# Fitting a nanobody to ribosomal protein uS10

The surface this nanobody covers on uS10, a small ribosomal subunit protein from Synechococcus sp., has two parts. One is a helix rich in acidic side chains. Beside it lies a more hydrophobic patch of strands and loops.

Target sequence: MSTAIAQQKIRIRLKAFDRRMLDLSCDKIIETADNTAATAIGPIPLPTKRKIYCVLRSPHVDKDSREHFETRTHRRIIDIYSPSAKTIDALMKLDLPSGVDIEVKL

Starting nanobody: EVQLLESGGGEVQPGGSLRLSCAASGFTLSSYNMHWYRQAPGKQREWVSTIEPGGETFYAESVKGRFTISRDNAKNTLYLQMSSLRAEDTAVYYCARLAYSDGGGPVWGQGTLVTVKP

Modelled complex:
Amino acid sequence: MSTAIAQQKIRIRLKAFDRRMLDLSCDKIIETADNTAATAIGPIPLPTKRKIYCVLRSPHVDKDSREHFETRTHRRIIDIYSPSAKTIDALMKLDLPSGVDIEVKL
Amino acid sequence: EVQLLESGGGEVQPGGSLRLSCAASGFTLSSYNMHWYRQAPGKQREWVSTIEPGGETFYAESVKGRFTISRDNAKNTLYLQMSSLRAEDTAVYYCARLAYSDGGGPVWGQGTLVTVKP
Repeated sequence: MSTAIAQQKIRIRLKAFDRRMLDLSCDKIIETADNTAATAIGPIPLPTKRKIYCVLRSPHVDKDSREHFETRTHRRIIDIYSPSAKTIDALMKLDLPSGVDIEVKL
Repeated sequence: EVQLLESGGGEVQPGGSLRLSCAASGFTLSSYNMHWYRQAPGKQREWVSTIEPGGETFYAESVKGRFTISRDNAKNTLYLQMSSLRAEDTAVYYCARLAYSDGGGPVWGQGTLVTVKP
């Protein structure tokens, strides 16, 4: 346990194509923080990132025969205040669904 | 048994005020982080506010300055004072204790509906 950095905030950024899996992951993180005497704020939604692809249907068609595909990346932020070493350990051990990308910022 | 029971919802005009109550039983409310969430039709549940055992409060940016979370430890009751209500605040509001206790895991209330109509 470290008390050298009192009142430290951890920001967790979550991204996923599947909104349902993203929300389940957020729920697990908040429960984990509450169970380890930390305070989780959120989830706070961020703008959905859209990416549009243009692909050819065959190697010999012109550009007017292209198909368009769209992907959407849903994003959330959770801020955790006063996390302990127990909090960090529990978060690192969470069993989250595949396809959910998590980035921890100190 | 551990329970949360919300009340105080209703219809209100834009700019109006309401106070939501959440009566807790089976546990001491002030020993846990307590949360308010809301869910509008067709949308996902959204965090609104949190109060810590020590009394520090947190708010979503969309409600900051308009909503106040508080509690009355003698009555074991959580409150959400809502003011300057807008159409976007229309939702079912839930209180929650998400930490585990002797009485089991996370506890949610049944919700109370707030409708902001012109």

Numbering runs sequentially along each chain, without an antibody scheme. The target's helix presents D27, I30, E31, D34 and N35, while the neighbouring patch includes T39, I41, G42, I44 and Y81.

All structures and outcomes here are computed predictions, and experiments could show something different. Each candidate adds mutations to the best design so far, called the template, and is ranked against it.

## 1. Y100R

Q: What does Y100R do in the binder's CDR3 loop?

A: The candidate ranks lower. Y100 rests against target N35 and hydrogen-bonds to it through the backbone. The arginine version has no reliable pose to explain the drop, and the starting design remains the template.

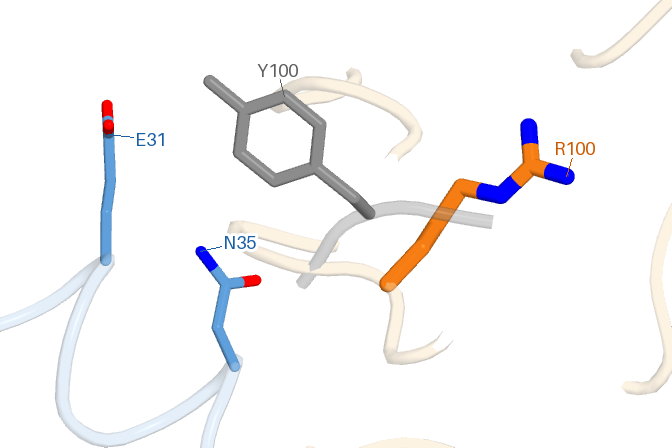
Y100R laid onto the earlier pose near target E31 and N35, with the old side chain gray, the new one orange and target residues blue. Only one of the repeated predictions is pictured each time, with dashes for its possible hydrogen bonds; the text goes by what most predictions agree on, which may be fewer bonds.

## 2. L98Y/A99K/Y100R

Q: How does the CDR3 combination L98Y/A99K/Y100R fare?

A: It ranks higher and becomes the template. Where L98 only grazes the target helix, Y98 lies against D27, I30 and D34 and hydrogen-bonds to D27. K99 keeps alanine's contact with target D34 and adds N35. R100 trades target N35 for a salt bridge to E31, which binder P106 stops touching.

A broad ring and positive charges plausibly suit this acidic helix, but no single mutation can take the credit.

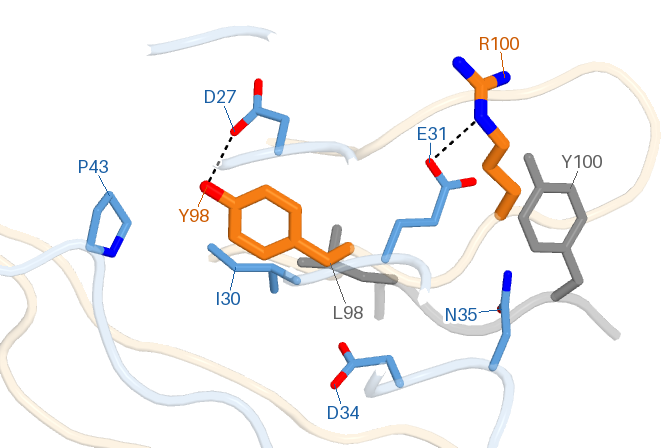
L98Y and Y100R with target D27, I30, E31, D34 and N35.

## 3. T50Y/Y98H

Q: What about T50Y in CDR2 together with Y98H?

A: The pair ranks far worse and is dropped. In the template, T50 brushes target T39 and I41, while Y98 covers the helix. No dependable pose emerges, so crowding at 50 and lost coverage at 98 are only possibilities.

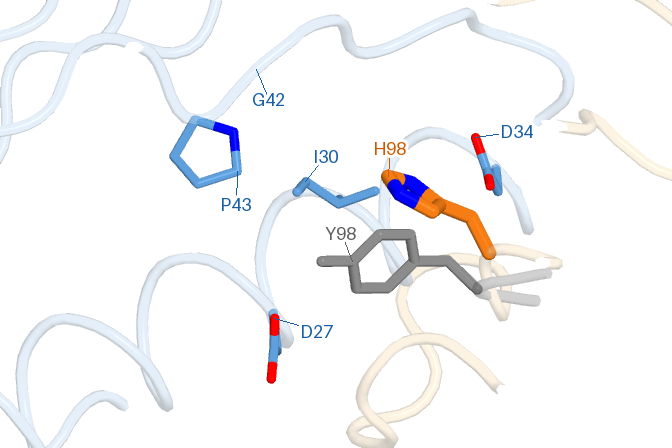
Y98H laid onto the earlier pose beside target D27, I30 and D34.

## 4. F58W/Y98R/R100T

Q: Where does F58W/Y98R/R100T land?

A: Far lower, with no convincing pose, so the template stays. The mutations alter CDR2's F58, which sits on target T39, I41 and Y81, and remove both the ring at 98 and the charge paired with target E31. Their effects cannot be separated.

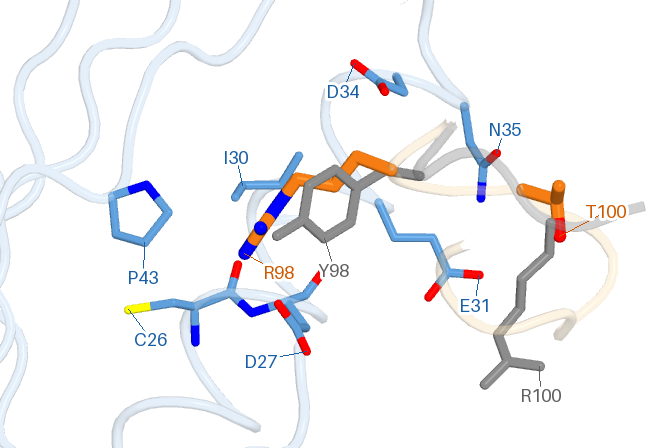
Y98R and R100T laid onto the earlier pose near target D27, I30, E31, D34 and N35.

## 5. E52S

Q: What happens when E52S shortens a CDR2 side chain?

A: The design ranks better, and E52S is carried forward. E52 presses on target T39 and hydrogen-bonds to it, whereas serine hardly reaches it. Binder N33 takes over both roles, and framework W47 gains contact with target I44. The smaller residue may make room for N33, and shedding negative charge near an acidic surface may also help.

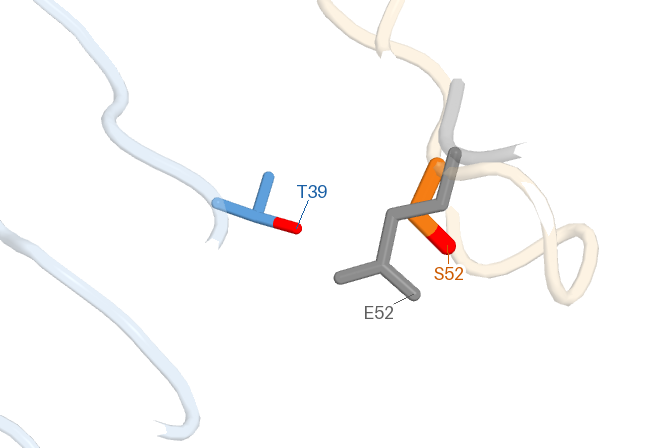
E52S beside target T39.

## 6. Y98G

Q: How does Y98G, which removes the side chain, compare?

A: It ranks far worse and is discarded. Y98 now spans target D27, I30, E31 and D34. Glycine offers no such surface and may loosen the loop, which could explain why no reliable pose appears.

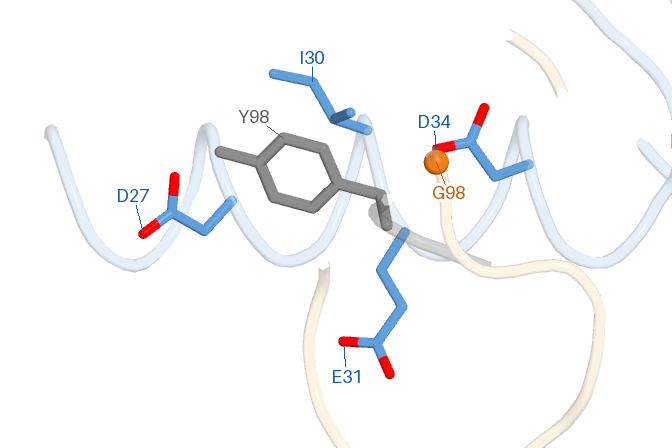
Y98G with target D27, I30, E31 and D34.

## 7. Y32V

Q: What does Y32V do in CDR1?

A: This candidate ranks higher and takes over as the template. Neither residue touches the target consistently, and binder R100 loses its contact and salt bridge with target E31. The contacts do not explain the gain.

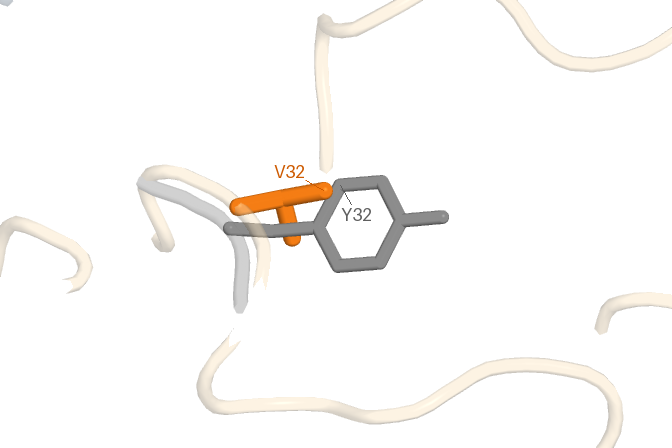
Y32V, with no target residue close enough to draw.

## 8. E56F/F58Y

Q: What comes of E56F/F58Y in CDR2?

A: The ranking is about level, so the template is unchanged. Position 56 makes no lasting target contact either way, and Y58 covers target T39, I41 and Y81 just as phenylalanine does. Binder R100 touches target E31 again, without evident benefit.

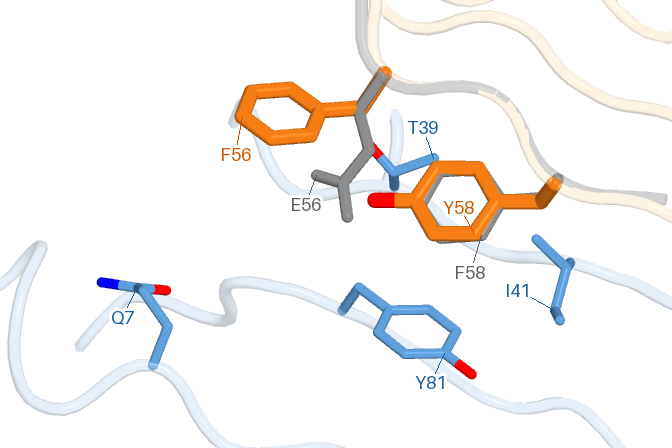
E56F and F58Y with target Q7, T39, I41 and Y81.

## 9. Y98W/G103S

Q: How does CDR3 respond to Y98W/G103S?

A: The pair ranks better, and both mutations are kept. W98 covers target D27, I30, E31 and D34 without tyrosine's hydrogen bond to D27, while position 103 still has no steady contact. Binder R100 now leans on target N35 in place of K99, and P106 returns to target E31. Framework Y37 loses its hydrogen bond to the target's G42 backbone.

The larger ring may fit the helix better, though a contribution from S103 cannot be excluded.

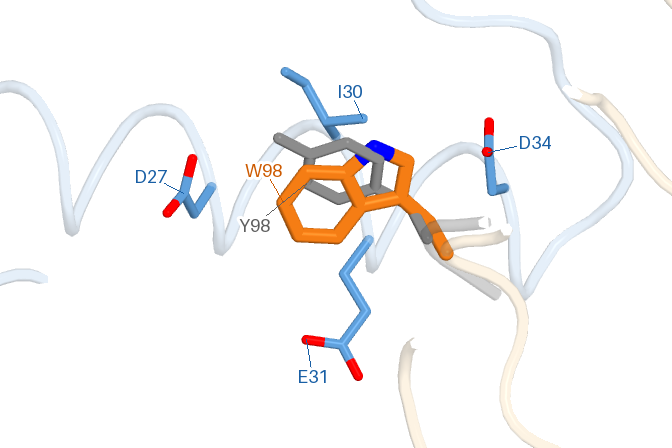
Y98W against target D27, I30, E31 and D34.

## 10. P106R

Q: What if P106R adds a positive charge to CDR3?

A: It ranks far lower, and proline stays. Arginine swaps proline's contact with target E31 for a salt bridge to D27, and binder Y37 regains its bond to target G42. Proline's rigidity may matter more to the loop than either addition.

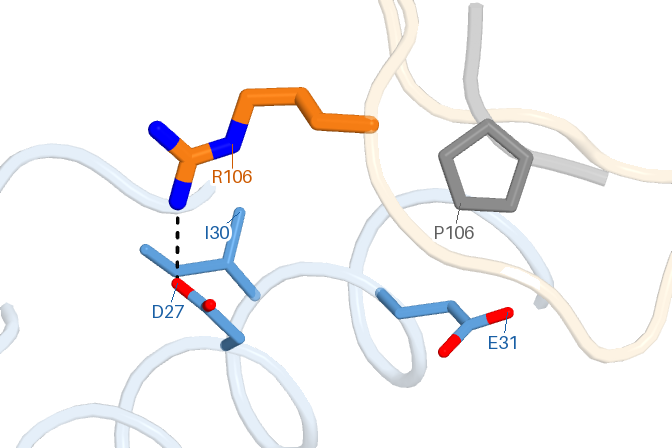
P106R near target D27, I30 and E31.

## 11. W98L

Q: What follows when W98L restores the starting residue?

A: The candidate ranks far worse and is set aside. Of tryptophan's contacts along the target helix, leucine keeps only I30, and framework Q44 loses its contact with target R19. This single mutation supports the idea that the site favors a broad aromatic face.

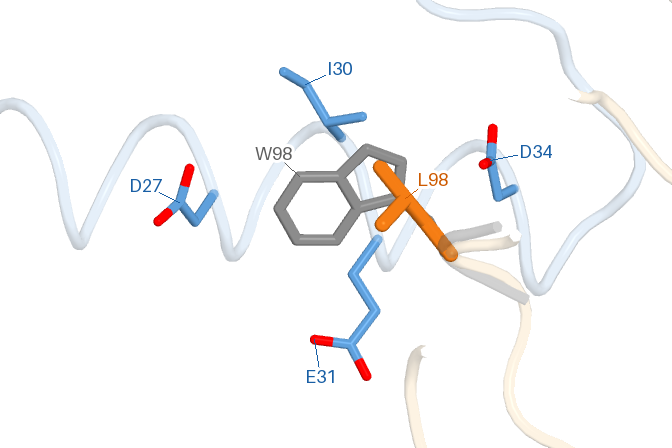
W98L with target D27, I30, E31 and D34.

## 12. P106N

Q: How does P106N, a neutral polar substitution, rank?

A: Far lower, leaving the template as it is. Asparagine keeps the contact with target E31 and adds a hydrogen bond to it. Binder Y37 bonds to target G42 again, while R100 no longer rests on target N35. As with arginine, new polar contacts seem a poor trade for proline's constrained backbone.

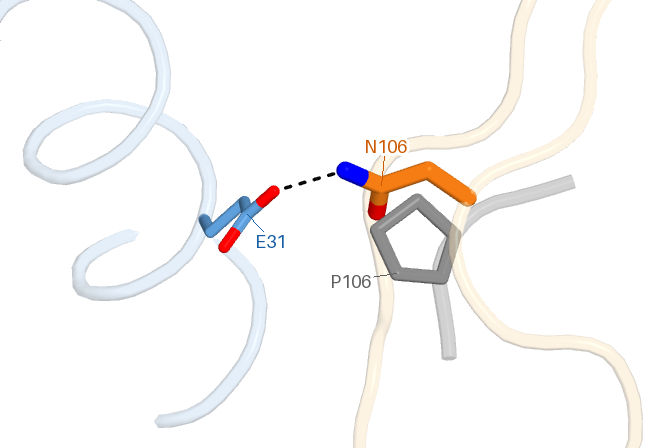
P106N beside target E31.

## 13. N33D/K99Y

Q: What is the effect of N33D/K99Y, spanning CDR1 and CDR3?

A: The combination ranks far worse, lacks a dependable pose and is dropped. Template N33 hydrogen-bonds to target D34, T39 and the A38 backbone, and K99 lies against target D34. An aspartate could repel D34, but the loss of lysine may also contribute.

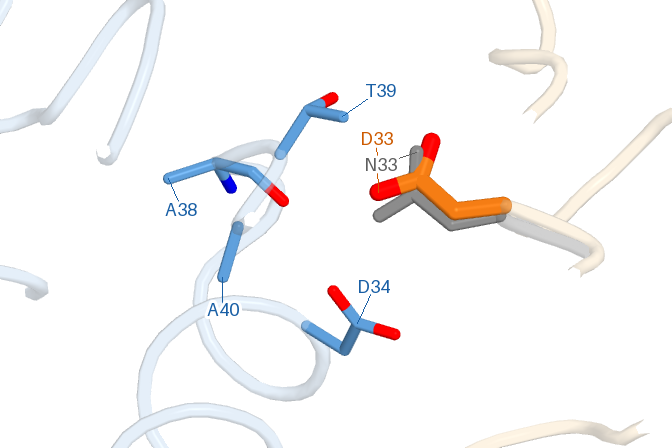
N33D laid onto the earlier pose among target D34, A38, T39 and A40.

## 14. F58M

Q: What does F58M change in CDR2?

A: The design ranks far lower, so phenylalanine stays. Methionine touches the same target residues, T39, I41 and Y81. In the framework, Y37 regains its bond to target G42, but Q44 and W47 lose target R19 and I44, respectively. A flat ring may seat the binder better than a flexible chain, consistent with the level result in candidate 8.

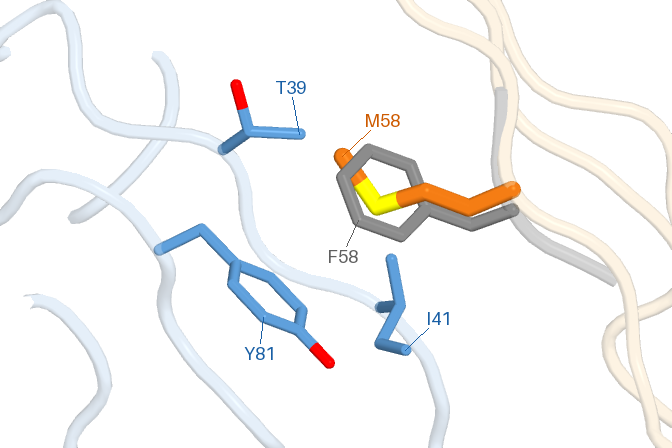
F58M against target T39, I41 and Y81.

## 15. R100E

Q: How does the charge reversal R100E fare?

A: It ranks far worse and is not kept. In the current template, R100 again forms a salt bridge with target E31, alongside contact and a backbone hydrogen bond with N35. Glutamate gives no reliable pose, plausibly because the acidic helix repels it.

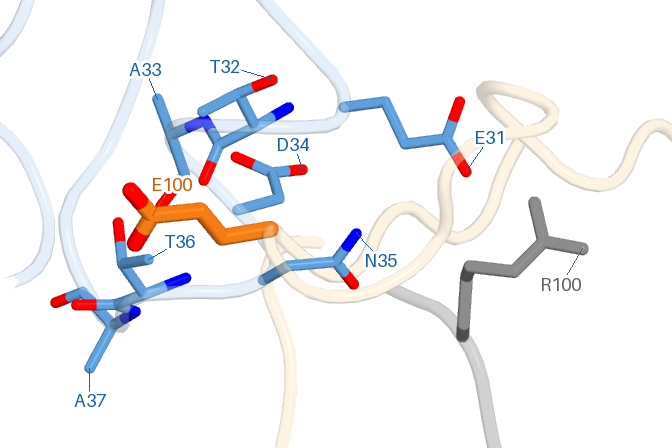
R100E laid onto the earlier pose near target E31, D34 and N35.

## 16. N33F

Q: What happens when N33F puts a ring in CDR1?

A: The candidate ranks far lower, with no convincing pose, and asparagine stays. Phenylalanine cannot make N33's hydrogen bonds to target D34, T39 and the A38 backbone, and it may be too bulky for this polar spot.

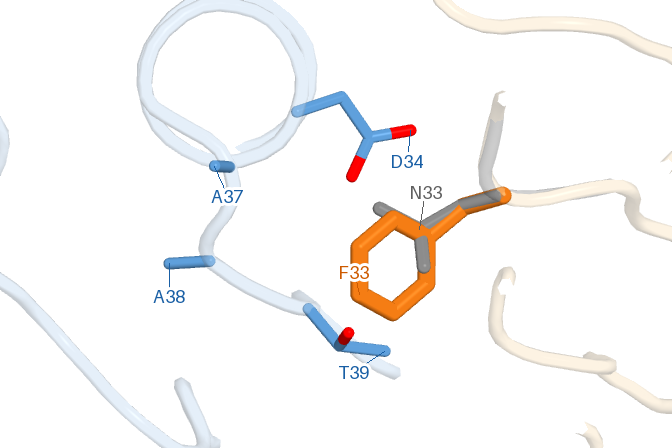
N33F laid onto the earlier pose among target D34, A37, A38 and T39.

## The resulting design

Candidate 9 is the overall best. It carries Y32V/E52S/L98W/A99K/Y100R/G103S, ranks far higher than the starting nanobody and has a confidently predicted interface.

Final sequence: EVQLLESGGGEVQPGGSLRLSCAASGFTLSSVNMHWYRQAPGKQREWVSTISPGGETFYAESVKGRFTISRDNAKNTLYLQMSSLRAEDTAVYYCARWKRSDSGGPVWGQGTLVTVKP

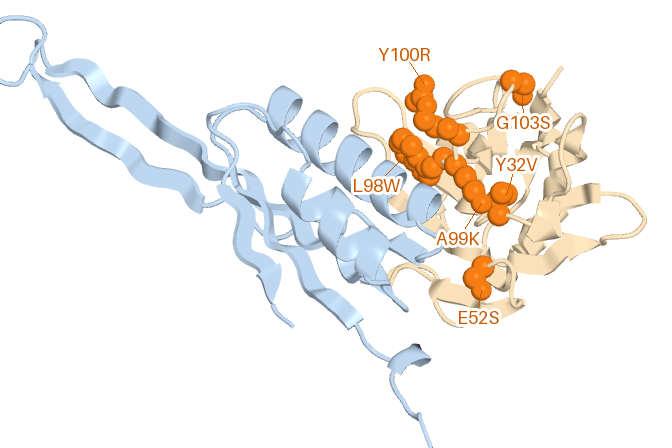
The final complex, with the target pale blue, the binder pale orange and side chains that differ from the start as orange spheres.

## What this target wants from a binder

Along the target's acidic helix, the predictions favor a large aromatic at binder position 98, with tryptophan in the best design, and proline at 106. Positive residues at 99 and 100 accompany that ring, although R100 alone ranks lower in the starting design.

Where the helix gives way to the strand, they favor a compact, neutral hydrogen-bonding residue, N33, with a small serine at 52. Binder H35 also bonds to target D34. Over the hydrophobic patch they favor phenylalanine, or possibly tyrosine, at 58, with binder W47 and T50 joining it on target I41.

The predictions argue against shrinking position 98, placing an acid at 100, adding bulk at 33, or giving up the ring at 58 or the proline at 106. An extra salt bridge or hydrogen bond does not by itself improve predicted binding.